Mutating a minibinder against a thioredoxin family protein

The target is a thioredoxin family protein from Evansella clarkii.

Target sequence: MMLNCFLWEGKILKKINSGRELSKIIEDSREPLLVYAFTPMCGTCRLAKQLLVVLEQTEGVPAIIEIDINYFKEEAAKWEISSVPCLLYIENSELRDKVYAFESVTKLYSFAKEQ

Starting binder sequence: GEEEEEEEEDLLKFLMKLFEYLIKQASEGEEEFSEDEIEFYFSEFYEALKDMSIEIVEKFLKKVDEFPEDSEQARYLKKKMKRLVKEILEEKSS

Here is the predicted structure of the unmutated complex.
Amino acid sequence: MMLNCFLWEGKILKKINSGRELSKIIEDSREPLLVYAFTPMCGTCRLAKQLLVVLEQTEGVPAIIEIDINYFKEEAAKWEISSVPCLLYIENSELRDKVYAFESVTKLYSFAKEQ
Amino acid sequence: GEEEEEEEEDLLKFLMKLFEYLIKQASEGEEEFSEDEIEFYFSEFYEALKDMSIEIVEKFLKKVDEFPEDSEQARYLKKKMKRLVKEILEEKSS
Repeated sequence: MMLNCFLWEGKILKKINSGRELSKIIEDSREPLLVYAFTPMCGTCRLAKQLLVVLEQTEGVPAIIEIDINYFKEEAAKWEISSVPCLLYIENSELRDKVYAFESVTKLYSFAKEQ
Repeated sequence: GEEEEEEEEDLLKFLMKLFEYLIKQASEGEEEFSEDEIEFYFSEFYEALKDMSIEIVEKFLKKVDEFPEDSEQARYLKKKMKRLVKEILEEKSS
């Protein structure tokens, strides 16, 4: 019956569709944020998103926001995002680090948990 | 020391949540996982679990036993994971 001790409601990442909205969230945040950059045409991004949905539910992992990089050209240039999927660690309104490879679950986990 | 044990326990919690997600999607998702996705996840579970203590791996196995088998793919994933974990435990007991 209770497959179903797990509710999947809220098991999606918060998607931000404008640079103004993203800037406000970053400026207002007192805690680290993770920004996941993707495109709809990225074959590996489904797997990356699956991992990140679970990762966000993990204690000590910052909130994760997803952006379709096609709508964030200024941010892509500013943060020197050269490919997708890309996960960016932002703290104090500044990019601290980023990672491109989602081939290692444990490395992605460590990246998300590190300061 | 104590920090290393906490890190191992935290990674275990993440792996448990990841497997919960896989089972849930297999039971209720609109799409089934492809063979390539299953092989990716199980390779990653192996790499993560093989380096954990026997106690932690045994905790993981007990948790896997508790997950429901509400679909053919969920049953397959659960059986596959139990086999993987038992193989790891056998490797550690040599």

All structures and effects on binding described here are computed predictions, not measurements.

The first trial makes the mutation E37T in helix 2 of the binder, and predicted binding is reduced. E37 forms a salt bridge with target R46 and rests against target L47, whereas the shorter, uncharged threonine keeps no stable contact. The binder also shifts, and its F40 and Y41 come away from target L51. The glutamate may therefore help hold this helix in place. The starting design is retained.

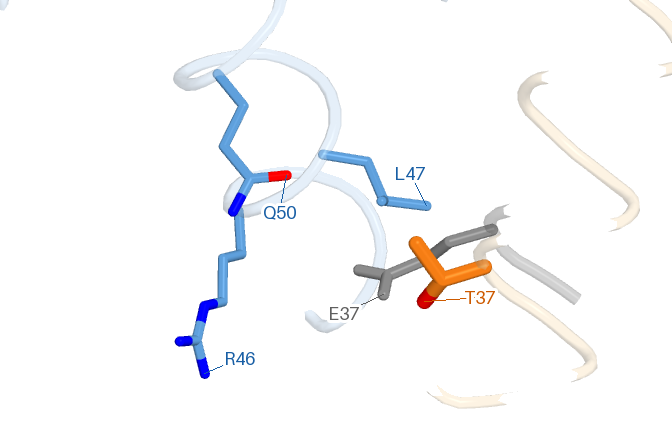
E37T beside target R46, L47 and Q50, with the old side chain in gray, the new one in orange and target residues in blue. The close-ups each come from a single predicted structure, whose polar contacts are dashed; the discussion ignores those that don't recur across predictions.

Next comes K24S in helix 1, and the modelled interaction gets stronger. Both lysine and serine lie against target W8, so the contacts alone do not explain the gain. A small side chain may simply fit beside the indole ring more easily than a long, charged one. The K24S variant becomes the best design so far.

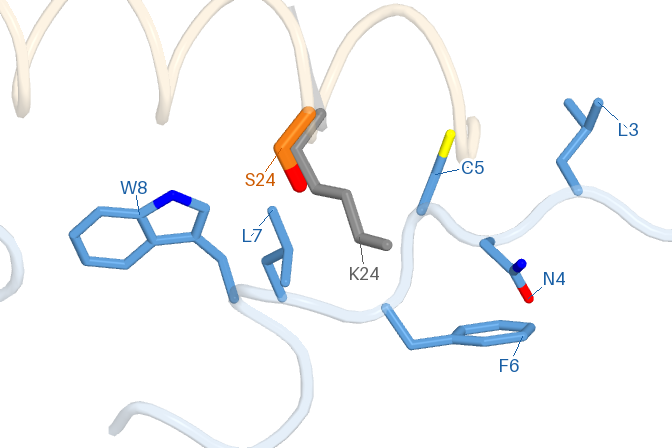
K24S with the target segment from L3 to W8.

The third trial combines Q25W in helix 1 with E37L, a pair expected to reduce affinity greatly. Q25 only grazes target W8, while the bulky tryptophan settles against target R46 and Q50. Leucine at 37 loses the salt bridge and has no lasting contact. The binder moves, bringing its Y21 onto target V53 but separating its S24 from target W8 and breaking the backbone hydrogen bond from its D10 to target Y109. The lost charge pair recalls E37T, although either mutation could contribute. Neither is kept.

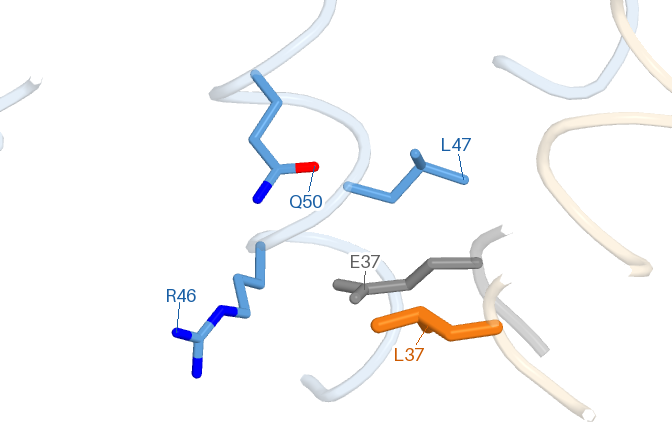
E37L with target R46, L47 and Q50.

With Y21R, in helix 1, the modelled interaction gets weaker. The tyrosine spans target W8, Q50 and V54. Arginine hydrogen bonds to target Q50 and touches V53 and V54, but leaves W8. As the binder shifts, its F33 and Y41 gain contacts while its D10, K17 and S24 lose theirs. New hydrogen bonds apparently do not make up for a broad aromatic ring, and Y21 stays.

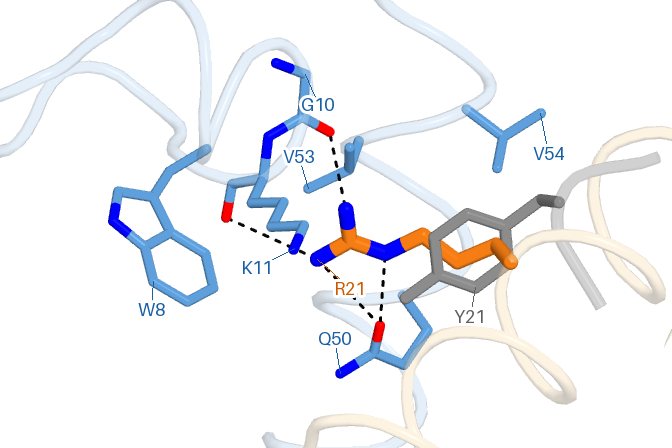
Y21R among target residues including W8, Q50, V53 and V54.

The fifth trial pairs F14S in helix 1 with the loop mutation E31P. Predicted binding is greatly reduced, and the binder can no longer be placed reliably on the target. F14 normally fills a largely nonpolar patch formed by target V54, L55, T58, V105 and Y109, while E31 only brushes target R46 and Q50. Removing the ring is the likelier cause, but proline could also distort the loop. Both mutations are discarded.

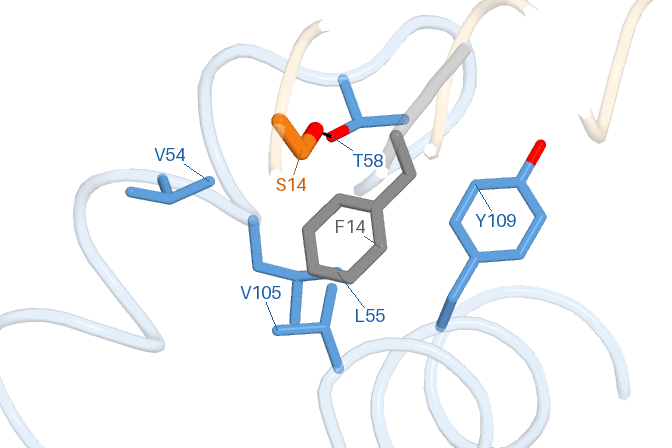
F14S with target V54, L55, T58, V105 and Y109.

The loop mutation F33Y leaves predicted binding essentially unchanged. Phenylalanine skims target Q50, and tyrosine skims both Q50 and R46, so the added hydroxyl seems to find little to do. Elsewhere, binder K17 trades target Q57 for W8. The mutation is not carried forward.

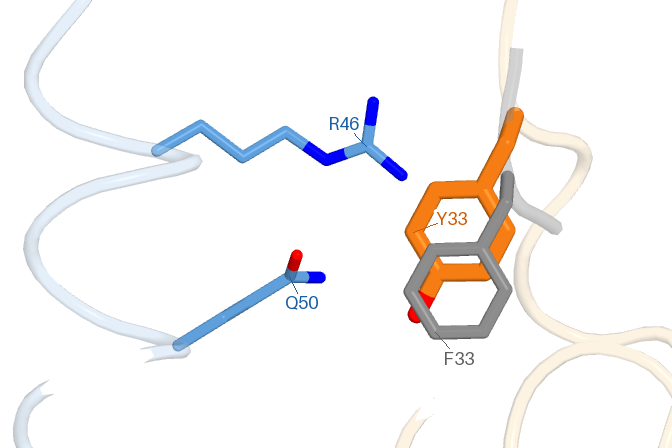
F33Y near target R46 and Q50.

L11P, in helix 1, is computed to be highly unfavorable. L11 sits against target T106 and Y109, and its backbone hydrogen bonds to Y109. With proline, no trustworthy bound arrangement emerges. Proline lacks both an amide hydrogen and the reach of leucine, so it could disturb the helix, the hydrogen bond and the packing together. It is rejected.

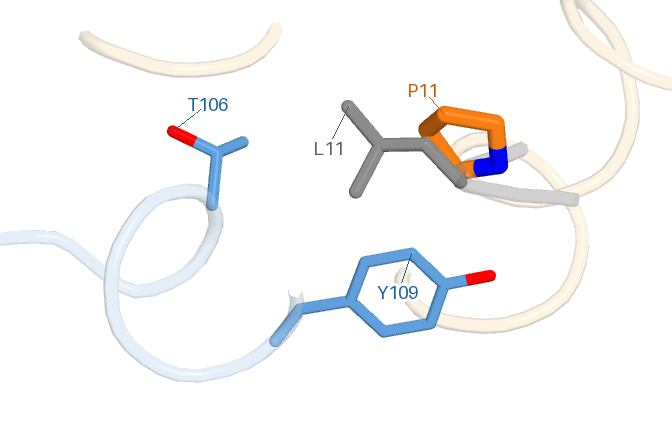
L11P with target T106 and Y109.

The eighth trial introduces L11A and L18F, both in helix 1, and the modelled interaction gets much weaker. The binder's placement is again uncertain, leaving only the old contacts to interpret. Alanine would cover less of target T106 and Y109, and phenylalanine might crowd the space where binder L18 meets target L51 and V54. These effects cannot be separated, and neither mutation is kept.

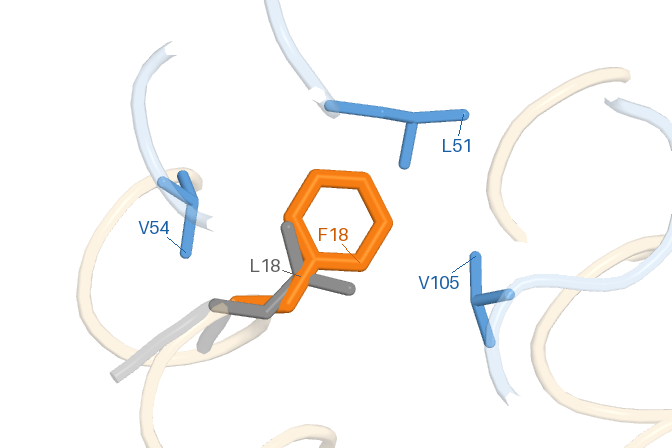
L18F with target L51, V54 and V105.

L11F is then tried with the loop mutation D70E, and predicted binding is improved. Phenylalanine lies against the same target residues as leucine, T106 and Y109, although the backbone hydrogen bond is not seen in this model. Neither acid at position 70 makes a steady contact. A larger, flatter surface against the target tyrosine is thus the plausible source of the gain, though L11F is not tested alone. Both mutations join K24S in the best design so far.

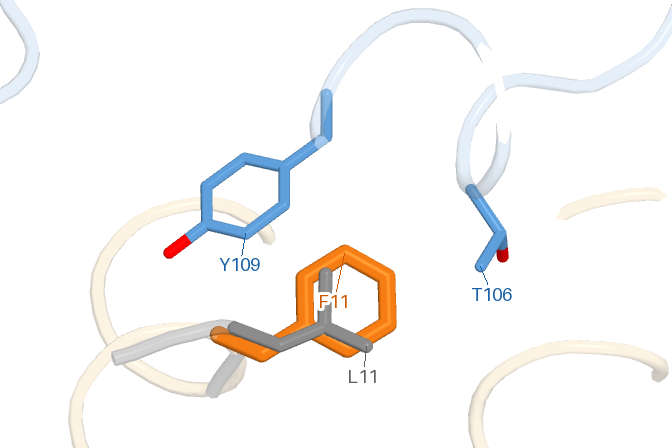
L11F with target T106 and Y109.

At the same position, F11I is expected to reduce affinity sharply. Isoleucine still touches target T106 and Y109, but distant contacts disappear: binder E20 loses a hydrogen bond to target W8, binder E37 its packing against target R46, and binder F40 its contact with target E103. Hydrophobicity alone is evidently not enough. Perhaps branching close to the backbone changes how the helix sits. F11 is retained.

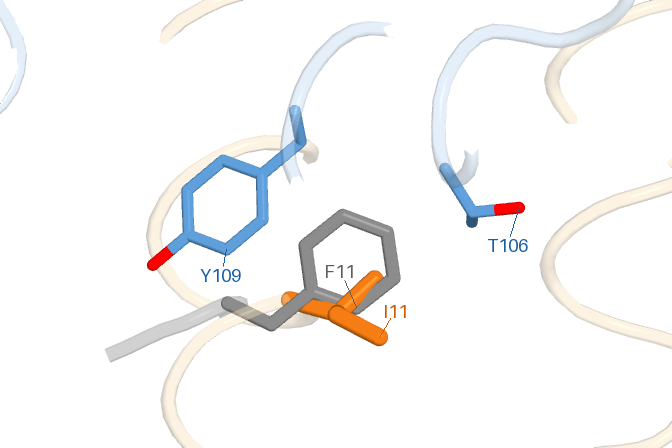
F11I with target T106 and Y109.

The eleventh trial, K17L in helix 1, is computed to be favorable. Lysine makes only glancing contact with target W8, V54, Q57 and T58, whereas leucine packs against W8. A compact nonpolar side chain probably suits the indole surface better than a flexible, charged one. K17L is added to the best design so far.

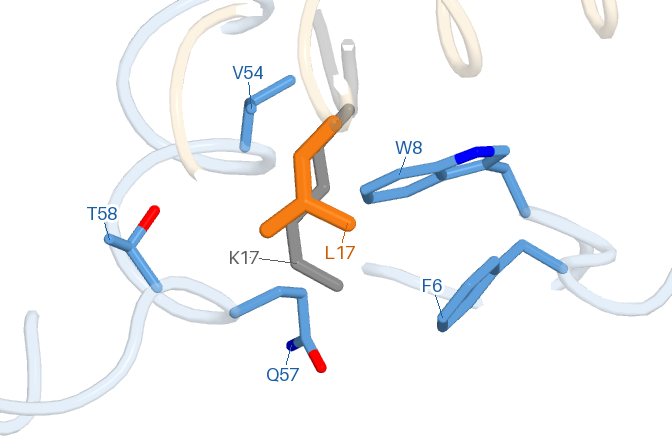
K17L with target F6, W8, V54, Q57 and T58.

Predicted binding is reduced by E37D, which shortens the side chain but preserves its charge. Aspartate keeps the salt bridge to target R46 without packing against that residue as glutamate does. Binder E31 also loses its own salt bridge to R46, and binder F40 leaves target V105. Taken with E37T, this suggests that length matters here as well as charge. E37 stays.

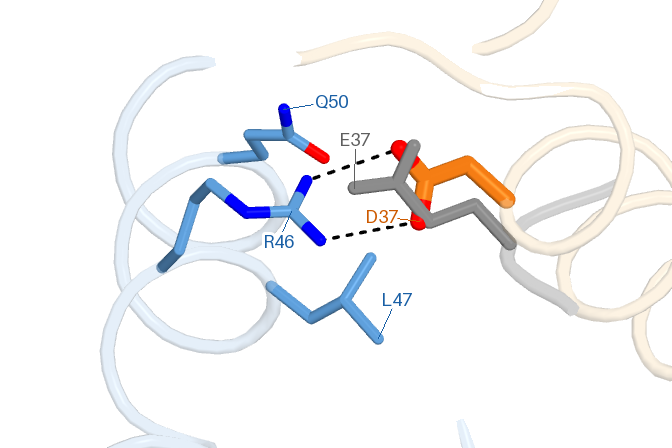
E37D with target R46, L47 and Q50.

With E66H, in helix 3, the modelled interaction is about as strong as before. Both side chains rest against target M1, and this contact at the end of the target chain appears not to need a negative charge. The mutation is not adopted.

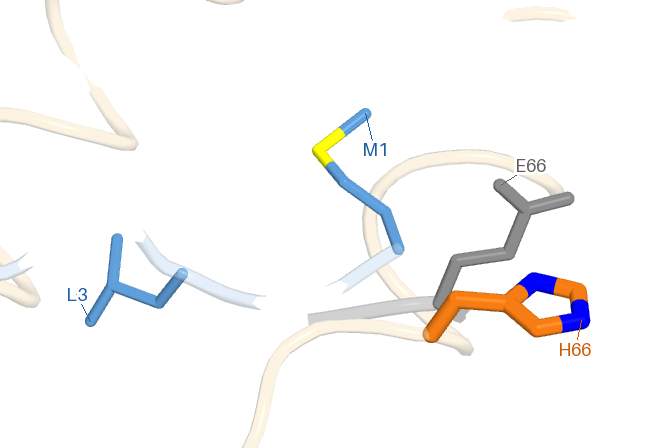
E66H near target M1 and L3.

The fourteenth trial combines E20M in helix 1 with Y41L in helix 2, and the pair is computed to be unfavorable. Methionine lies against target W8, which E20 only brushes. Y41 contacts target L47 and L51 and hydrogen bonds to Q50, while leucine keeps only L47. Binder F40 also loses target L51. This trial alone cannot show which mutation is responsible, and both are dropped.

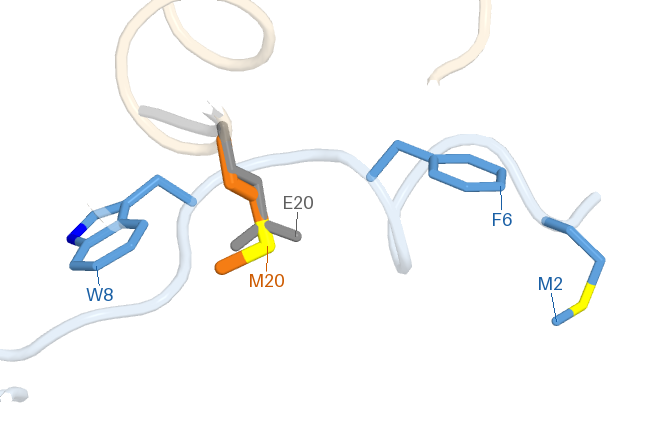
E20M with target M2, F6 and W8.

When Y41L is paired instead with K79R in helix 4, predicted binding is roughly unchanged. Position 79 has no stable target contact with either residue, and the same contacts are lost at binder positions 40 and 41. Those losses therefore seem tolerable, which points to E20M, alone or in combination, as the likely liability in the previous trial despite its added contact. The best design so far stays as it is.

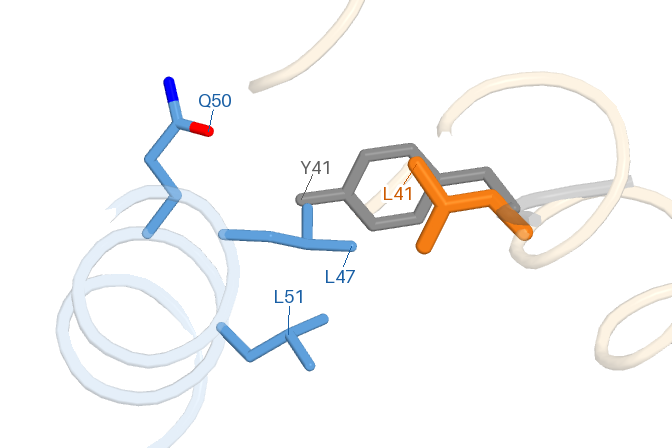
Y41L with target L47, Q50 and L51.

F11R makes the modelled interaction weaker. Arginine still lies along target Y109, but the contact with target T106 is lost, as is the backbone hydrogen bond to Y109 that F11 shows in the best design so far. Its slender, charged side chain probably replaces only part of the ring's nonpolar surface. F11 is kept.

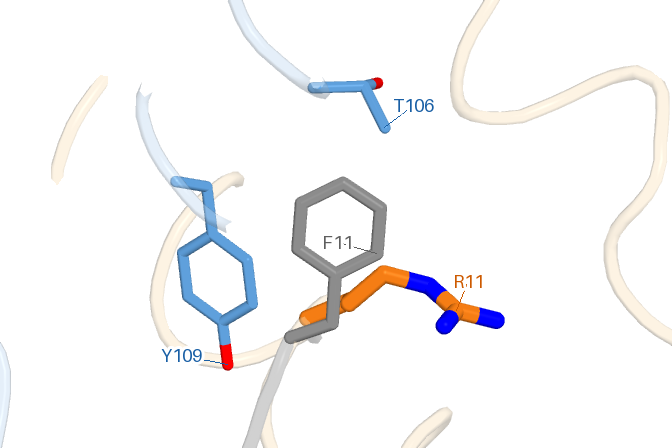
F11R with target T106 and Y109.

Together, L17R and E66Y are expected to reduce affinity. Arginine maintains contact with target W8, while tyrosine at 66 loses target M1. Binder S24 gains target C5, and binder F40 loses target V105. A penalty for restoring positive charge at 17 would agree with the K17L result, but E66Y may share the responsibility. Neither is carried forward.

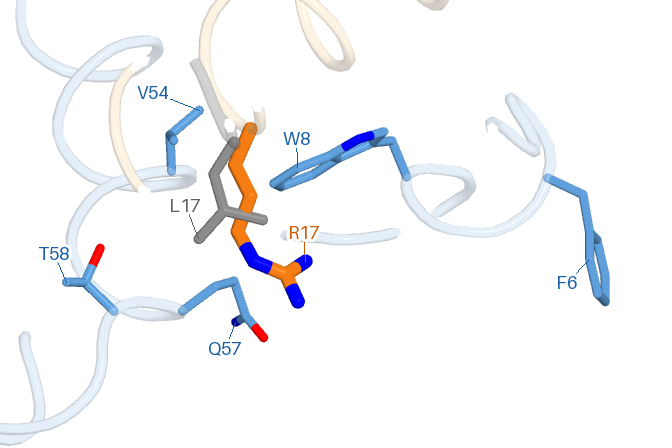
L17R with target F6, W8, V54, Q57 and T58.

D10L, in helix 1, is computed to be about neutral. Aspartate at this stage only grazes target Y109 and K113, and leucine is similarly loose against these residues and target E59. The position seems too peripheral for this exchange to matter, and D10 remains.

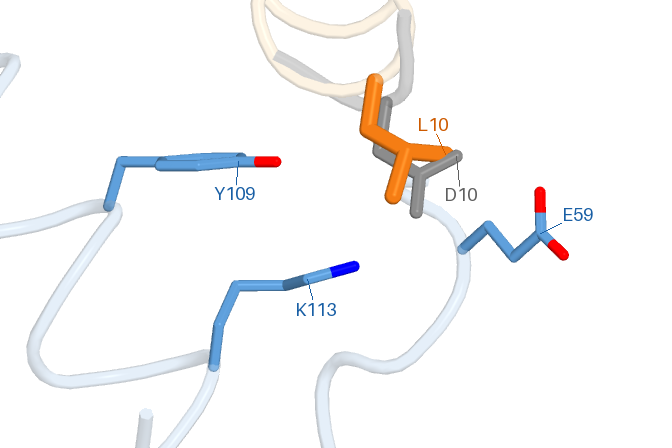
D10L near target E59, Y109 and K113.

The best design overall carries L11F, K17L, K24S and D70E. Its predicted binding is greatly improved over the starting design, and its interface is modelled with confidence.

Final binder sequence: GEEEEEEEEDFLKFLMLLFEYLISQASEGEEEFSEDEIEFYFSEFYEALKDMSIEIVEKFLKKVDEFPEESEQARYLKKKMKRLVKEILEEKSS

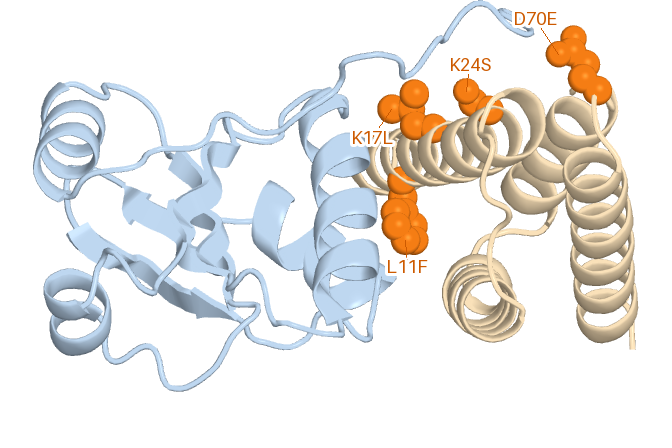
The whole final complex, with the target in pale blue, the binder in pale orange and the side chains changed by L11F, K17L, K24S and D70E as orange spheres.

For this target, the predictions favor a binder with an aromatic and aliphatic face on helix 1. Binder F14 covers the patch around target V54, L55, V105 and Y109, and binder L18 meets target L51 and V54, although each is changed only alongside another mutation. Phenylalanine is the preferred residue among those tried at 11, against target T106 and Y109. Around target W8, the models favor a nonpolar leucine at 17, an aromatic tyrosine at 21 and a small serine at 24.

On helix 2, the predictions favor glutamate at 37, with the charge and reach to engage target R46 alongside binder E31. Binder F40 and E44 contact the target around V105, but no alternatives are tested there. Positions 10, 33, 41, 66 and 79 each tolerate a substitution without predicted gain. The changes to avoid are proline, isoleucine or arginine at 11, arginine at 21, and a shorter or uncharged residue at 37, and probably also positive charge at 17, methionine at 20 and a small polar residue at 14.